Interviewer: The target is a polymerase nucleotidyl transferase domain-containing protein from Bdellovibrio bacteriovorus.

Target sequence: MVSGKFVLRLEPGLHQALKEEASRNGESLNQLCNRKLKSFKALDLDLPLEEIIKVFSPQGVVLFGSQVRGQATEKSDIDILVVLGPQVKMDREFYRRWDQLGVGEKYSPQFVALPKPGEPVGSLWLENAIEGEILYDLNGNVKKVFRDIRGDIAKGLYIKKMSHGQGYWIRQGENAK

Starting minibinder: MTAEEFIELLKNSRNPNFREFGKELSKAKTKKEKFKVVGKWMKKAKSVEMAVAAEYRYELLLEEQ

Modelled complex:
């Protein structure tokens, strides 16, 4: 059982950059570093991120579901969003390629195309934009999409409702008030 | 988008919770006060409100450069 204390030696330039960011955020250096280090979840889950990147050439890979909400049990699947190019059509072949990785049944992949600008998105994208943990992001495209979706949520274009303890999303029309 | 433009977006939101957030941000006169309002909203139980508050904080932080 570990105390959570250890010595990490950083390159001076990185140390200064992290200190400046923590100051801008109004948080301690420890708080900032804890948030950033949680992005190593792929290593903790033994997720073969390099093989996923090689096989699928994705725009991004995002961890979501119970694992990011802290609600995972030993029986919980590890939900992974594999973001493909915007012109890629969904195909059962992606799931065959996933099975050929030999990573086992505990991983539950979801294959999606990167949304085009202005394209309506469904609940999978909305939930990932709110609480998804980006493990890989080619050229920052997934982060840009998440920020655009958060802006649309802020406008009230997408509203999350609750029914019988289940959340669902409603997209407001252009003339809805 | 500027932080002030984001406040106007929130005040005109179709979502009443975000209209309230925008109104609170408008009442805050200094950046320090605005960061306190953001902190309050980021602590809400619903992750949707937290994500939107974090997006505003991002815009506010950009203005310090």
């Amino acid at each position: 059982m570990v105390s959570g204390k250890f010595v990490l030696r950083l390159e001076p330039g990185l140390h200064q950059a992290l200190k400046e960011e923590a100051s801008r955020n109004g948080e301690s250096l420890n708080q900032l570093c804890n948030r950033k280090l949680k992005s190593f979840k792929a290593l903790d889950l033994d997720l073969p991120l390099e093989e996923i990147i090689k096989v699928f050439s994705p725009q991004g890979v995002v961890l979501f579901g119970s694992q990011v909400r802290g609600q995972a049990t030993e029986k919980s699947d590890i939900d992974i969003l594999v973001v493909l190019g915007p012109q890629v059509k969904m195909d059962r072949e992606f799931y065959r390629r996933w099975d050929q990785l030999g990573v086992g049944e505990k991983y539950s992949p979801q294959f999606v195309a990167l949304p085009k600008p202005g394209e309506p998105v469904g609940s999978l994208w909305l939930e990932n934009a709110i609480e998804g943990e980006i493990l890989y992001d080619l050229n920052g495209n997934v982060k840009k999409v998440f920020r655009d979706i958060r802006g649309d949520i802020a406008k009230g274009l997408y509203i999350k409702k609750m029914s019988h303890g289940q959340g669902y999303w409603i997209r407001q029309g252009e003339n809805a008030k | 988008m500027t932080a002030e433009e984001f406040i106007e977006l929130l005040k005109n939101s179709r979502n009443p919770n975000f209209r309230e957030f925008g109104k609170e941000l408008s009442k805050a006169k200094t950046k320090k006060e605005k960061f306190k309002v953001v902190g309050k909203w980021m602590k809400k139980a619903k992750s949707v409100e937290m994500a939107v508050a974090a997006e505003y904080r991002y815009e506010l932080l950009l203005e310090e450069q």

Designer: Every structure and outcome here reflects a computer prediction rather than a laboratory measurement.

Interviewer: The first round makes Leu9Ile, Asn15Glu and Ser47Pro in the binder. Leu9, in helix 1, rests against target Ala154 and Lys155. Loop residue Asn15 grazes target Gly156, and Ser47, in helix 4, grazes target Ile130 and Glu131. What happens?

Designer: The variant outperforms the start in silico and becomes the incumbent, the design to build on. Ile9 and Pro47 keep the old contacts, while Glu15 reaches target Ile159. Binder Phe6, Val52 and Glu55 gain packing against target Ala154, Ile153 and Arg150, respectively. The fit may be snugger, but no single replacement can take the credit.

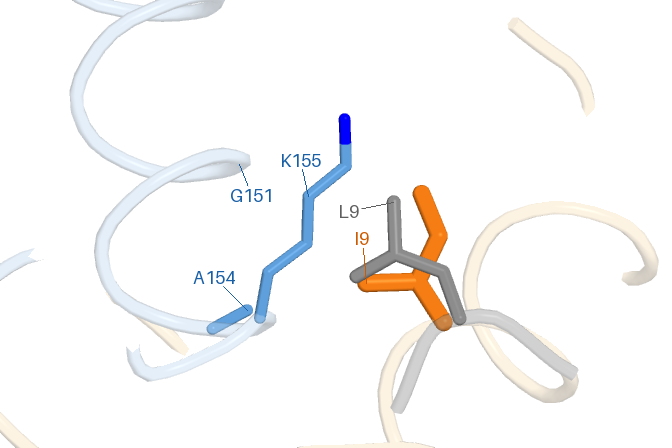
Leu9Ile is shown with the old side chain gray, the new one orange, and target Gly151, Ala154 and Lys155 blue. Each close-up shows one of several predicted models, with close polar atoms joined by dashes; a bond that most other predictions lack is treated as absent in the text.

Interviewer: Binder Arg14, in the loop, forms a backbone-to-backbone hydrogen bond with target Lys155, lies against target Gly156 and Gln172, and hydrogen-bonds to the latter's backbone. What does Arg14Lys do?

Designer: Predicted binding is essentially unchanged, so the incumbent stays. Lysine keeps the Lys155 and Gly156 contacts but loses Gln172, which suggests that contact is dispensable.

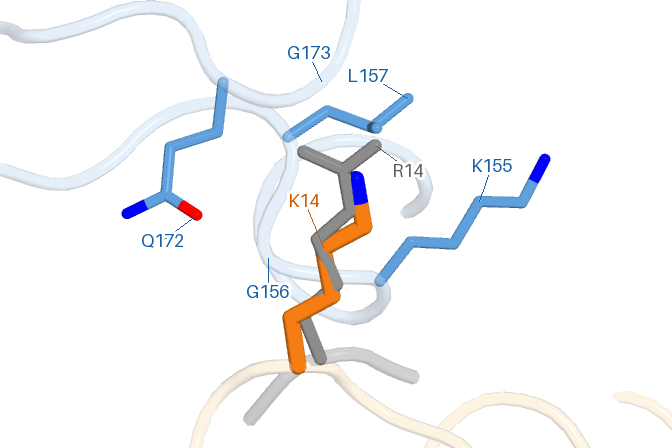
Arg14Lys appears beside target Lys155, Gly156, Leu157, Gln172 and Gly173.

Interviewer: How about Phe6Met, Glu15Leu and Glu55Arg? Phe6, in helix 1, touches target Ala154, and Glu15 touches target Ile159. Glu55, in helix 4, packs and forms salt bridges with target Arg147 and Arg150.

Designer: The predicted effect is strongly negative, and none is kept. The binder cannot be placed reliably, so its new contacts are unknown. An arginine facing two target arginines plausibly causes repulsion, though the other replacements may contribute.

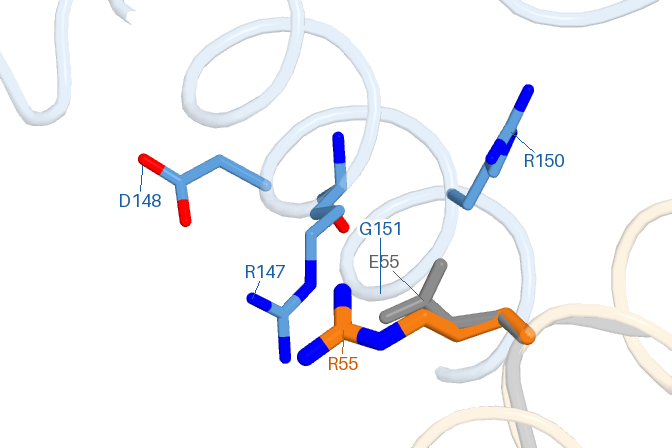
Glu55Arg is laid onto the earlier design's pose, near target Arg147, Asp148, Arg150 and Gly151.

Interviewer: Next come Phe6Gln, Phe18Leu and Glu59Val. Phe6 meets target Ala154, Phe18 in helix 2 covers target Ile153 and Ala154, and Glu59 in helix 4 forms a salt bridge with target Arg147.

Designer: This variant is far inferior by the score and is dropped. No dependable bound arrangement emerges. Removing two aromatic rings and a charge pair may strip away too much, but their shares cannot be separated.

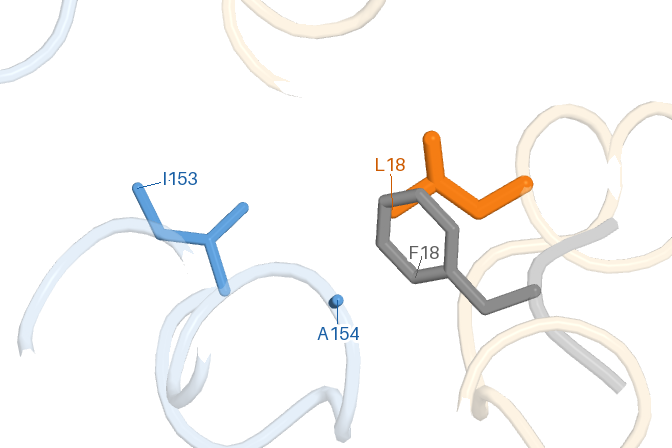
Phe18Leu is drawn with target Ile153 and Ala154.

Interviewer: And Glu15Ala alone, where the glutamate leans on target Ile159?

Designer: It comes out about level in silico, and Glu15 stays. Alanine only brushes target Gly156, while binder Pro47 settles against target Glu131. Either the Ile159 contact matters little or the new packing compensates.

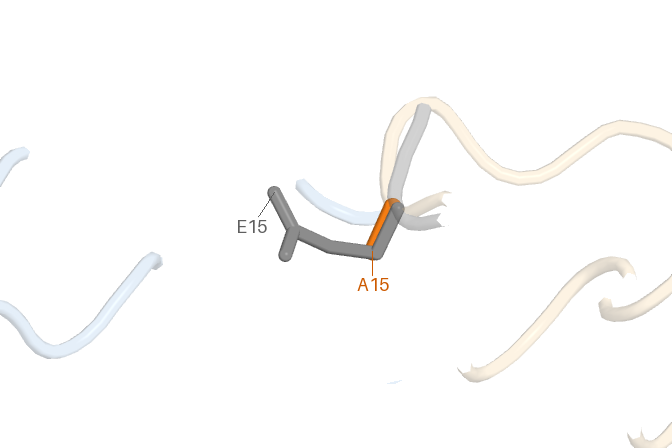
Glu15Ala is shown with the old binder laid onto the new pose and no target residue close enough to draw.

Interviewer: What about Glu15Gln, at that same contact with target Ile159?

Designer: The predicted effect is neutral, leaving the incumbent in place. Glutamine still touches Ile159, so the negative charge appears unnecessary here.

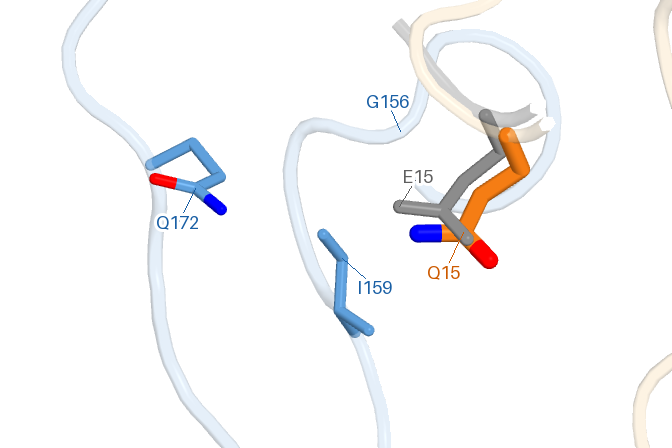
Glu15Gln appears with target Gly156, Ile159 and Gln172.

Interviewer: Binder Leu62, in helix 4, makes only glancing contact with target Arg147. How does Leu62Phe fare?

Designer: Predicted binding is weaker, so leucine remains. Phenylalanine finds no lasting contact with the target. Aromatic rings can stack on arginine, but this one apparently does not, and the contacts say little more about the decline.

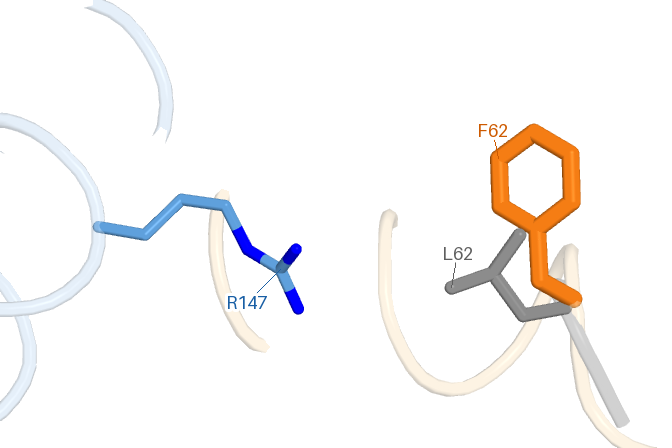
Leu62Phe is shown with target Arg147.

Interviewer: The next round makes Arg14Asp, where the arginine contacts target Lys155, Gly156 and Gln172. What is the result?

Designer: It is predicted to destabilize the complex greatly and is discarded. Aspartate keeps the backbone bond to Lys155 and hydrogen-bonds to Gln172, but no longer packs against Gly156 or Gln172. Since lysine is tolerated, the position probably favors length, positive charge or both.

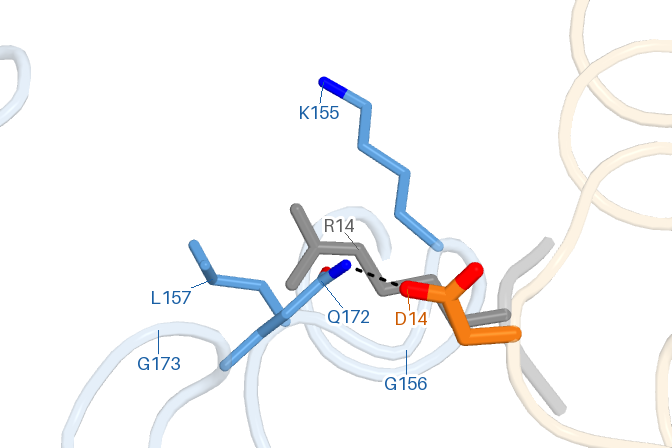
Arg14Asp is drawn beside target Lys155, Gly156, Leu157, Gln172 and Gly173.

Interviewer: Now take Ser13Thr, Arg14Met and Phe18Tyr. Loop residue Ser13 hydrogen-bonds to the backbone of target Ala154 and Lys155 and nestles against Lys155. Arg14 meets target Lys155, Gly156 and Gln172, and Phe18 covers target Ile153 and Ala154.

Designer: The combination underperforms badly in silico, so the incumbent stands. There is no trustworthy pose to inspect. Threonine's branch could crowd the loop, methionine removes a charge, and tyrosine could bury a hydroxyl, but any of these might be responsible.

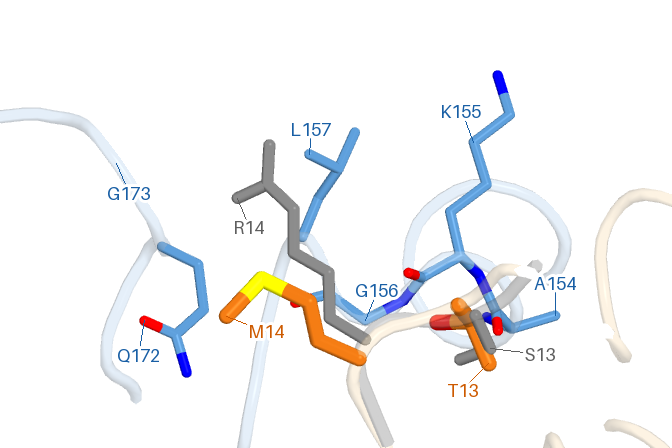
Arg14Met and Ser13Thr are laid onto the earlier design's pose, near target Ala154 through Leu157, Gln172 and Gly173.

Interviewer: What of Glu15Leu, Phe18Trp and Val48Glu? Glu15 touches target Ile159, and Phe18 touches target Ile153 and Ala154. Val48, in helix 4, sits against target Ile130, Lys160 and Trp169.

Designer: Predicted binding is much weaker, and all three are dropped. Leu15 touches target Gly156 and Ile159, but Trp18 loses Ile153 and Glu48 loses Trp169. Binder Phe6, Glu55 and Tyr58 also lose packing against target Ala154, Arg150 and Arg147, respectively. A charge in a largely nonpolar patch, a bulkier ring, or both may unsettle the interface.

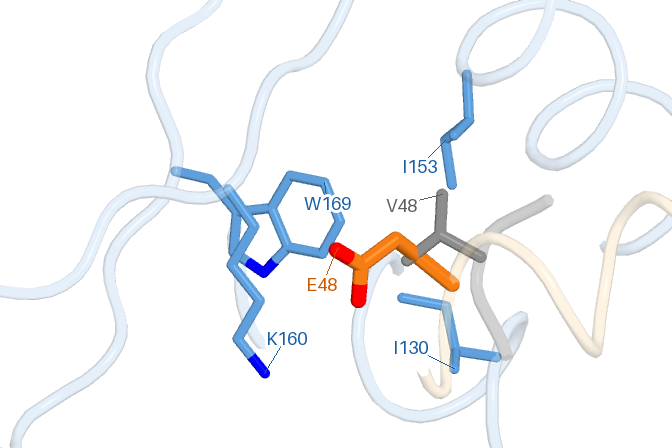
Val48Glu appears among target Ile130, Ile153, Lys160 and Trp169.

Interviewer: Binder Ala51, also in helix 4, rests on target Ile130. What follows from Ala51Gln?

Designer: The predicted effect is large and negative, so alanine stays. Glutamine still touches Ile130 and adds a hydrogen bond to its backbone, while binder Met42 meets target Met1. Those gains do not explain the outcome. Perhaps the longer side chain keeps the helix from seating closely.

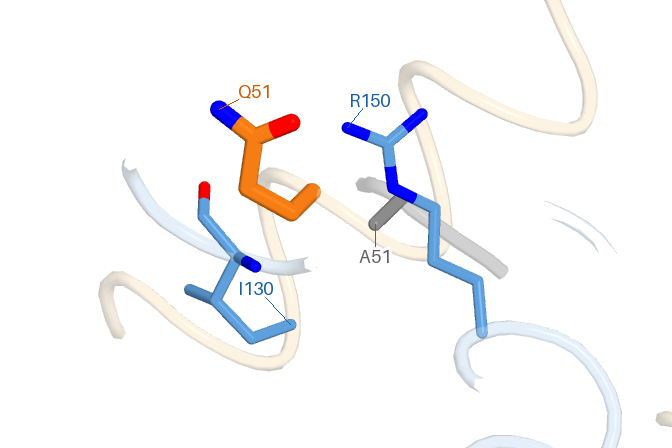
Ala51Gln is shown with target Ile130 and Arg150.

Interviewer: Binder Trp41, in helix 3, has no consistent contact with the target. What does Trp41Tyr do?

Designer: It is superior by the score and joins the incumbent. Tyrosine has no consistent target contact either, so the interface offers no explanation. An effect on the binder's own fold is possible.

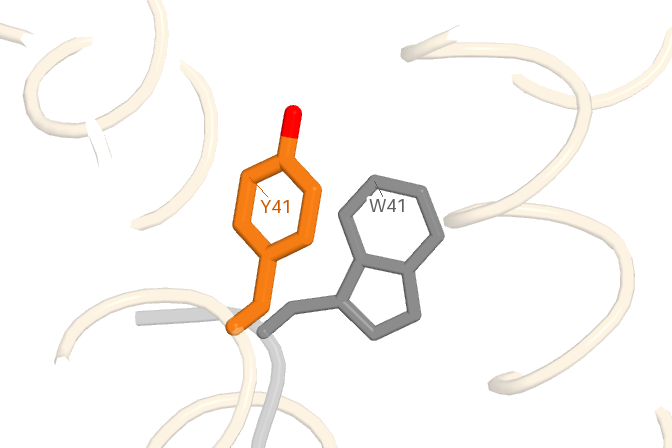
Trp41Tyr is shown with no target residue near enough to draw.

Interviewer: On that background come Arg14Asp, Phe18Met and Ala54Thr. Arg14 contacts target Lys155, Gly156 and Gln172, and Phe18 contacts target Ile153 and Ala154. Ala54, in helix 4, has no regular partner on the target.

Designer: Together they are predicted to destabilize the complex severely, and none carries forward. The binder's placement becomes uncertain. Arg14Asp is unfavorable alone and may be enough, so this says little about the other two.

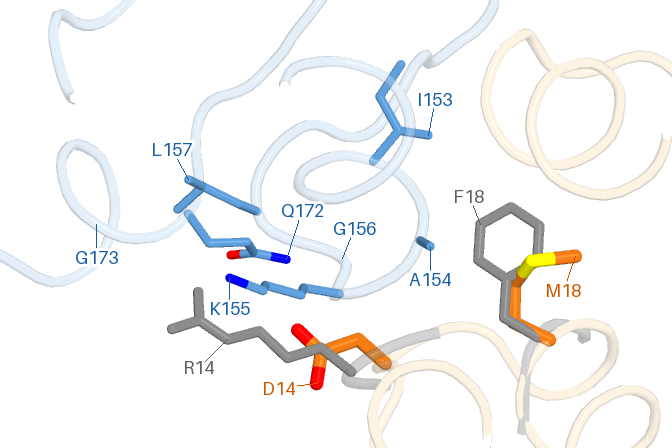
Arg14Asp and Phe18Met are laid onto the earlier design's pose, beside target Ile153 through Leu157, Gln172 and Gly173.

Interviewer: And Ser13Asn alone, where serine hydrogen-bonds to the backbone of target Ala154 and Lys155?

Designer: By the score it is far inferior, and serine is retained. No reliable binding position is found. Asparagine can also form hydrogen bonds, but its larger amide probably cannot match the geometry of a small hydroxyl so near the target backbone.

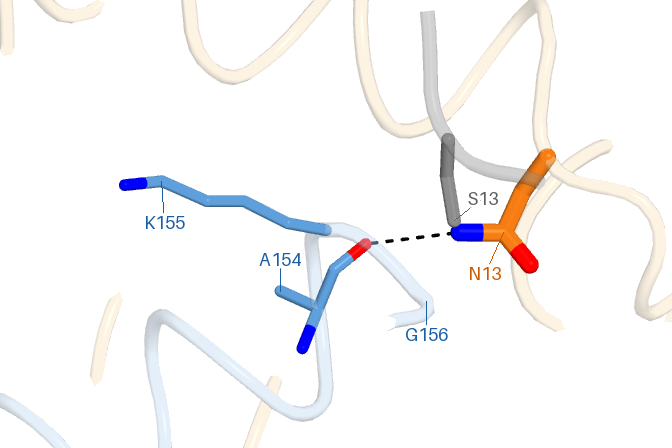
Ser13Asn is drawn with target Ala154, Lys155 and Gly156.

Interviewer: Binder Glu55 lies against target Arg147 and Arg150 and forms salt bridges with both. How does Glu55Gln fare?

Designer: Predicted binding is stronger, making this the incumbent. Glutamine gives up the salt bridges but packs against both arginines and hydrogen-bonds to Arg150. Binder Met1 gains contact with target Arg147, while binder Tyr58 loses it. A neutral amide may cost less to remove from water than a carboxylate, while still offering arginine a partner.

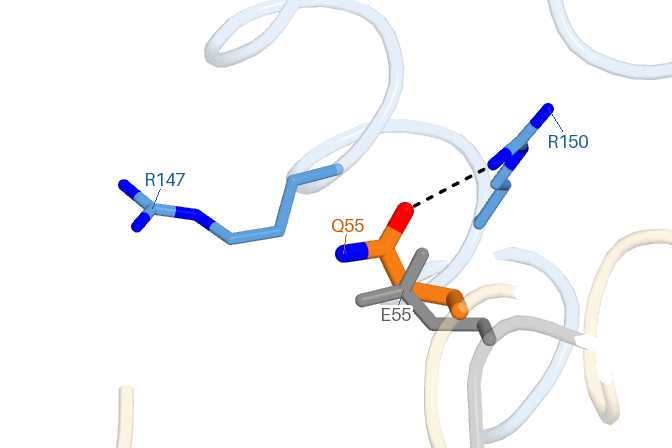
Glu55Gln appears with target Arg147 and Arg150.

Interviewer: Which design is best overall?

Designer: The one carrying Leu9Ile, Asn15Glu, Trp41Tyr, Ser47Pro and Glu55Gln. It far outperforms the start in silico, and its interface is predicted with confidence.

Final sequence: MTAEEFIEILKNSREPNFREFGKELSKAKTKKEKFKVVGKYMKKAKPVEMAVAAQYRYELLLEEQ

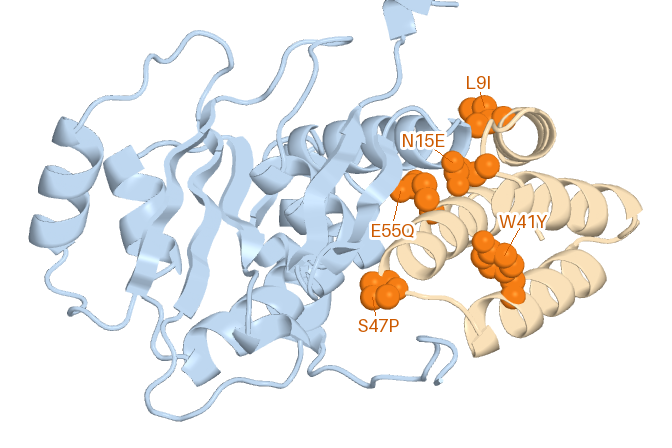
The whole final complex shows the target pale blue, the binder pale orange, and side chains that differ from the start as orange spheres.

Interviewer: So what does this target want from a binder?

Designer: The predictions favor nonpolar cover over target Ile153 and Ala154, supplied by binder Phe6, Ile9, Phe18 and Val52. Binder Val48 covers target Ile130, Lys160 and Trp169, with a small Ala51 alongside. Every variant altering Phe6, Phe18 or Val48 underperforms, though always with other replacements present, so keeping each is only a cautious choice.

In the binder's loop, they favor a small serine at 13 to bond with the target backbone, and a long, positive arginine or lysine at 14. Position 15 accepts glutamate, glutamine or alanine. Facing target Arg147 and Arg150, glutamine at binder position 55 is preferred to glutamate, and away from the interface, tyrosine at 41 is preferred to tryptophan.

On the binder, the predictions argue against asparagine at 13, aspartate at 14, glutamine at 51, phenylalanine at 62 and, less certainly, a negative charge at 48 or a positive one at 55.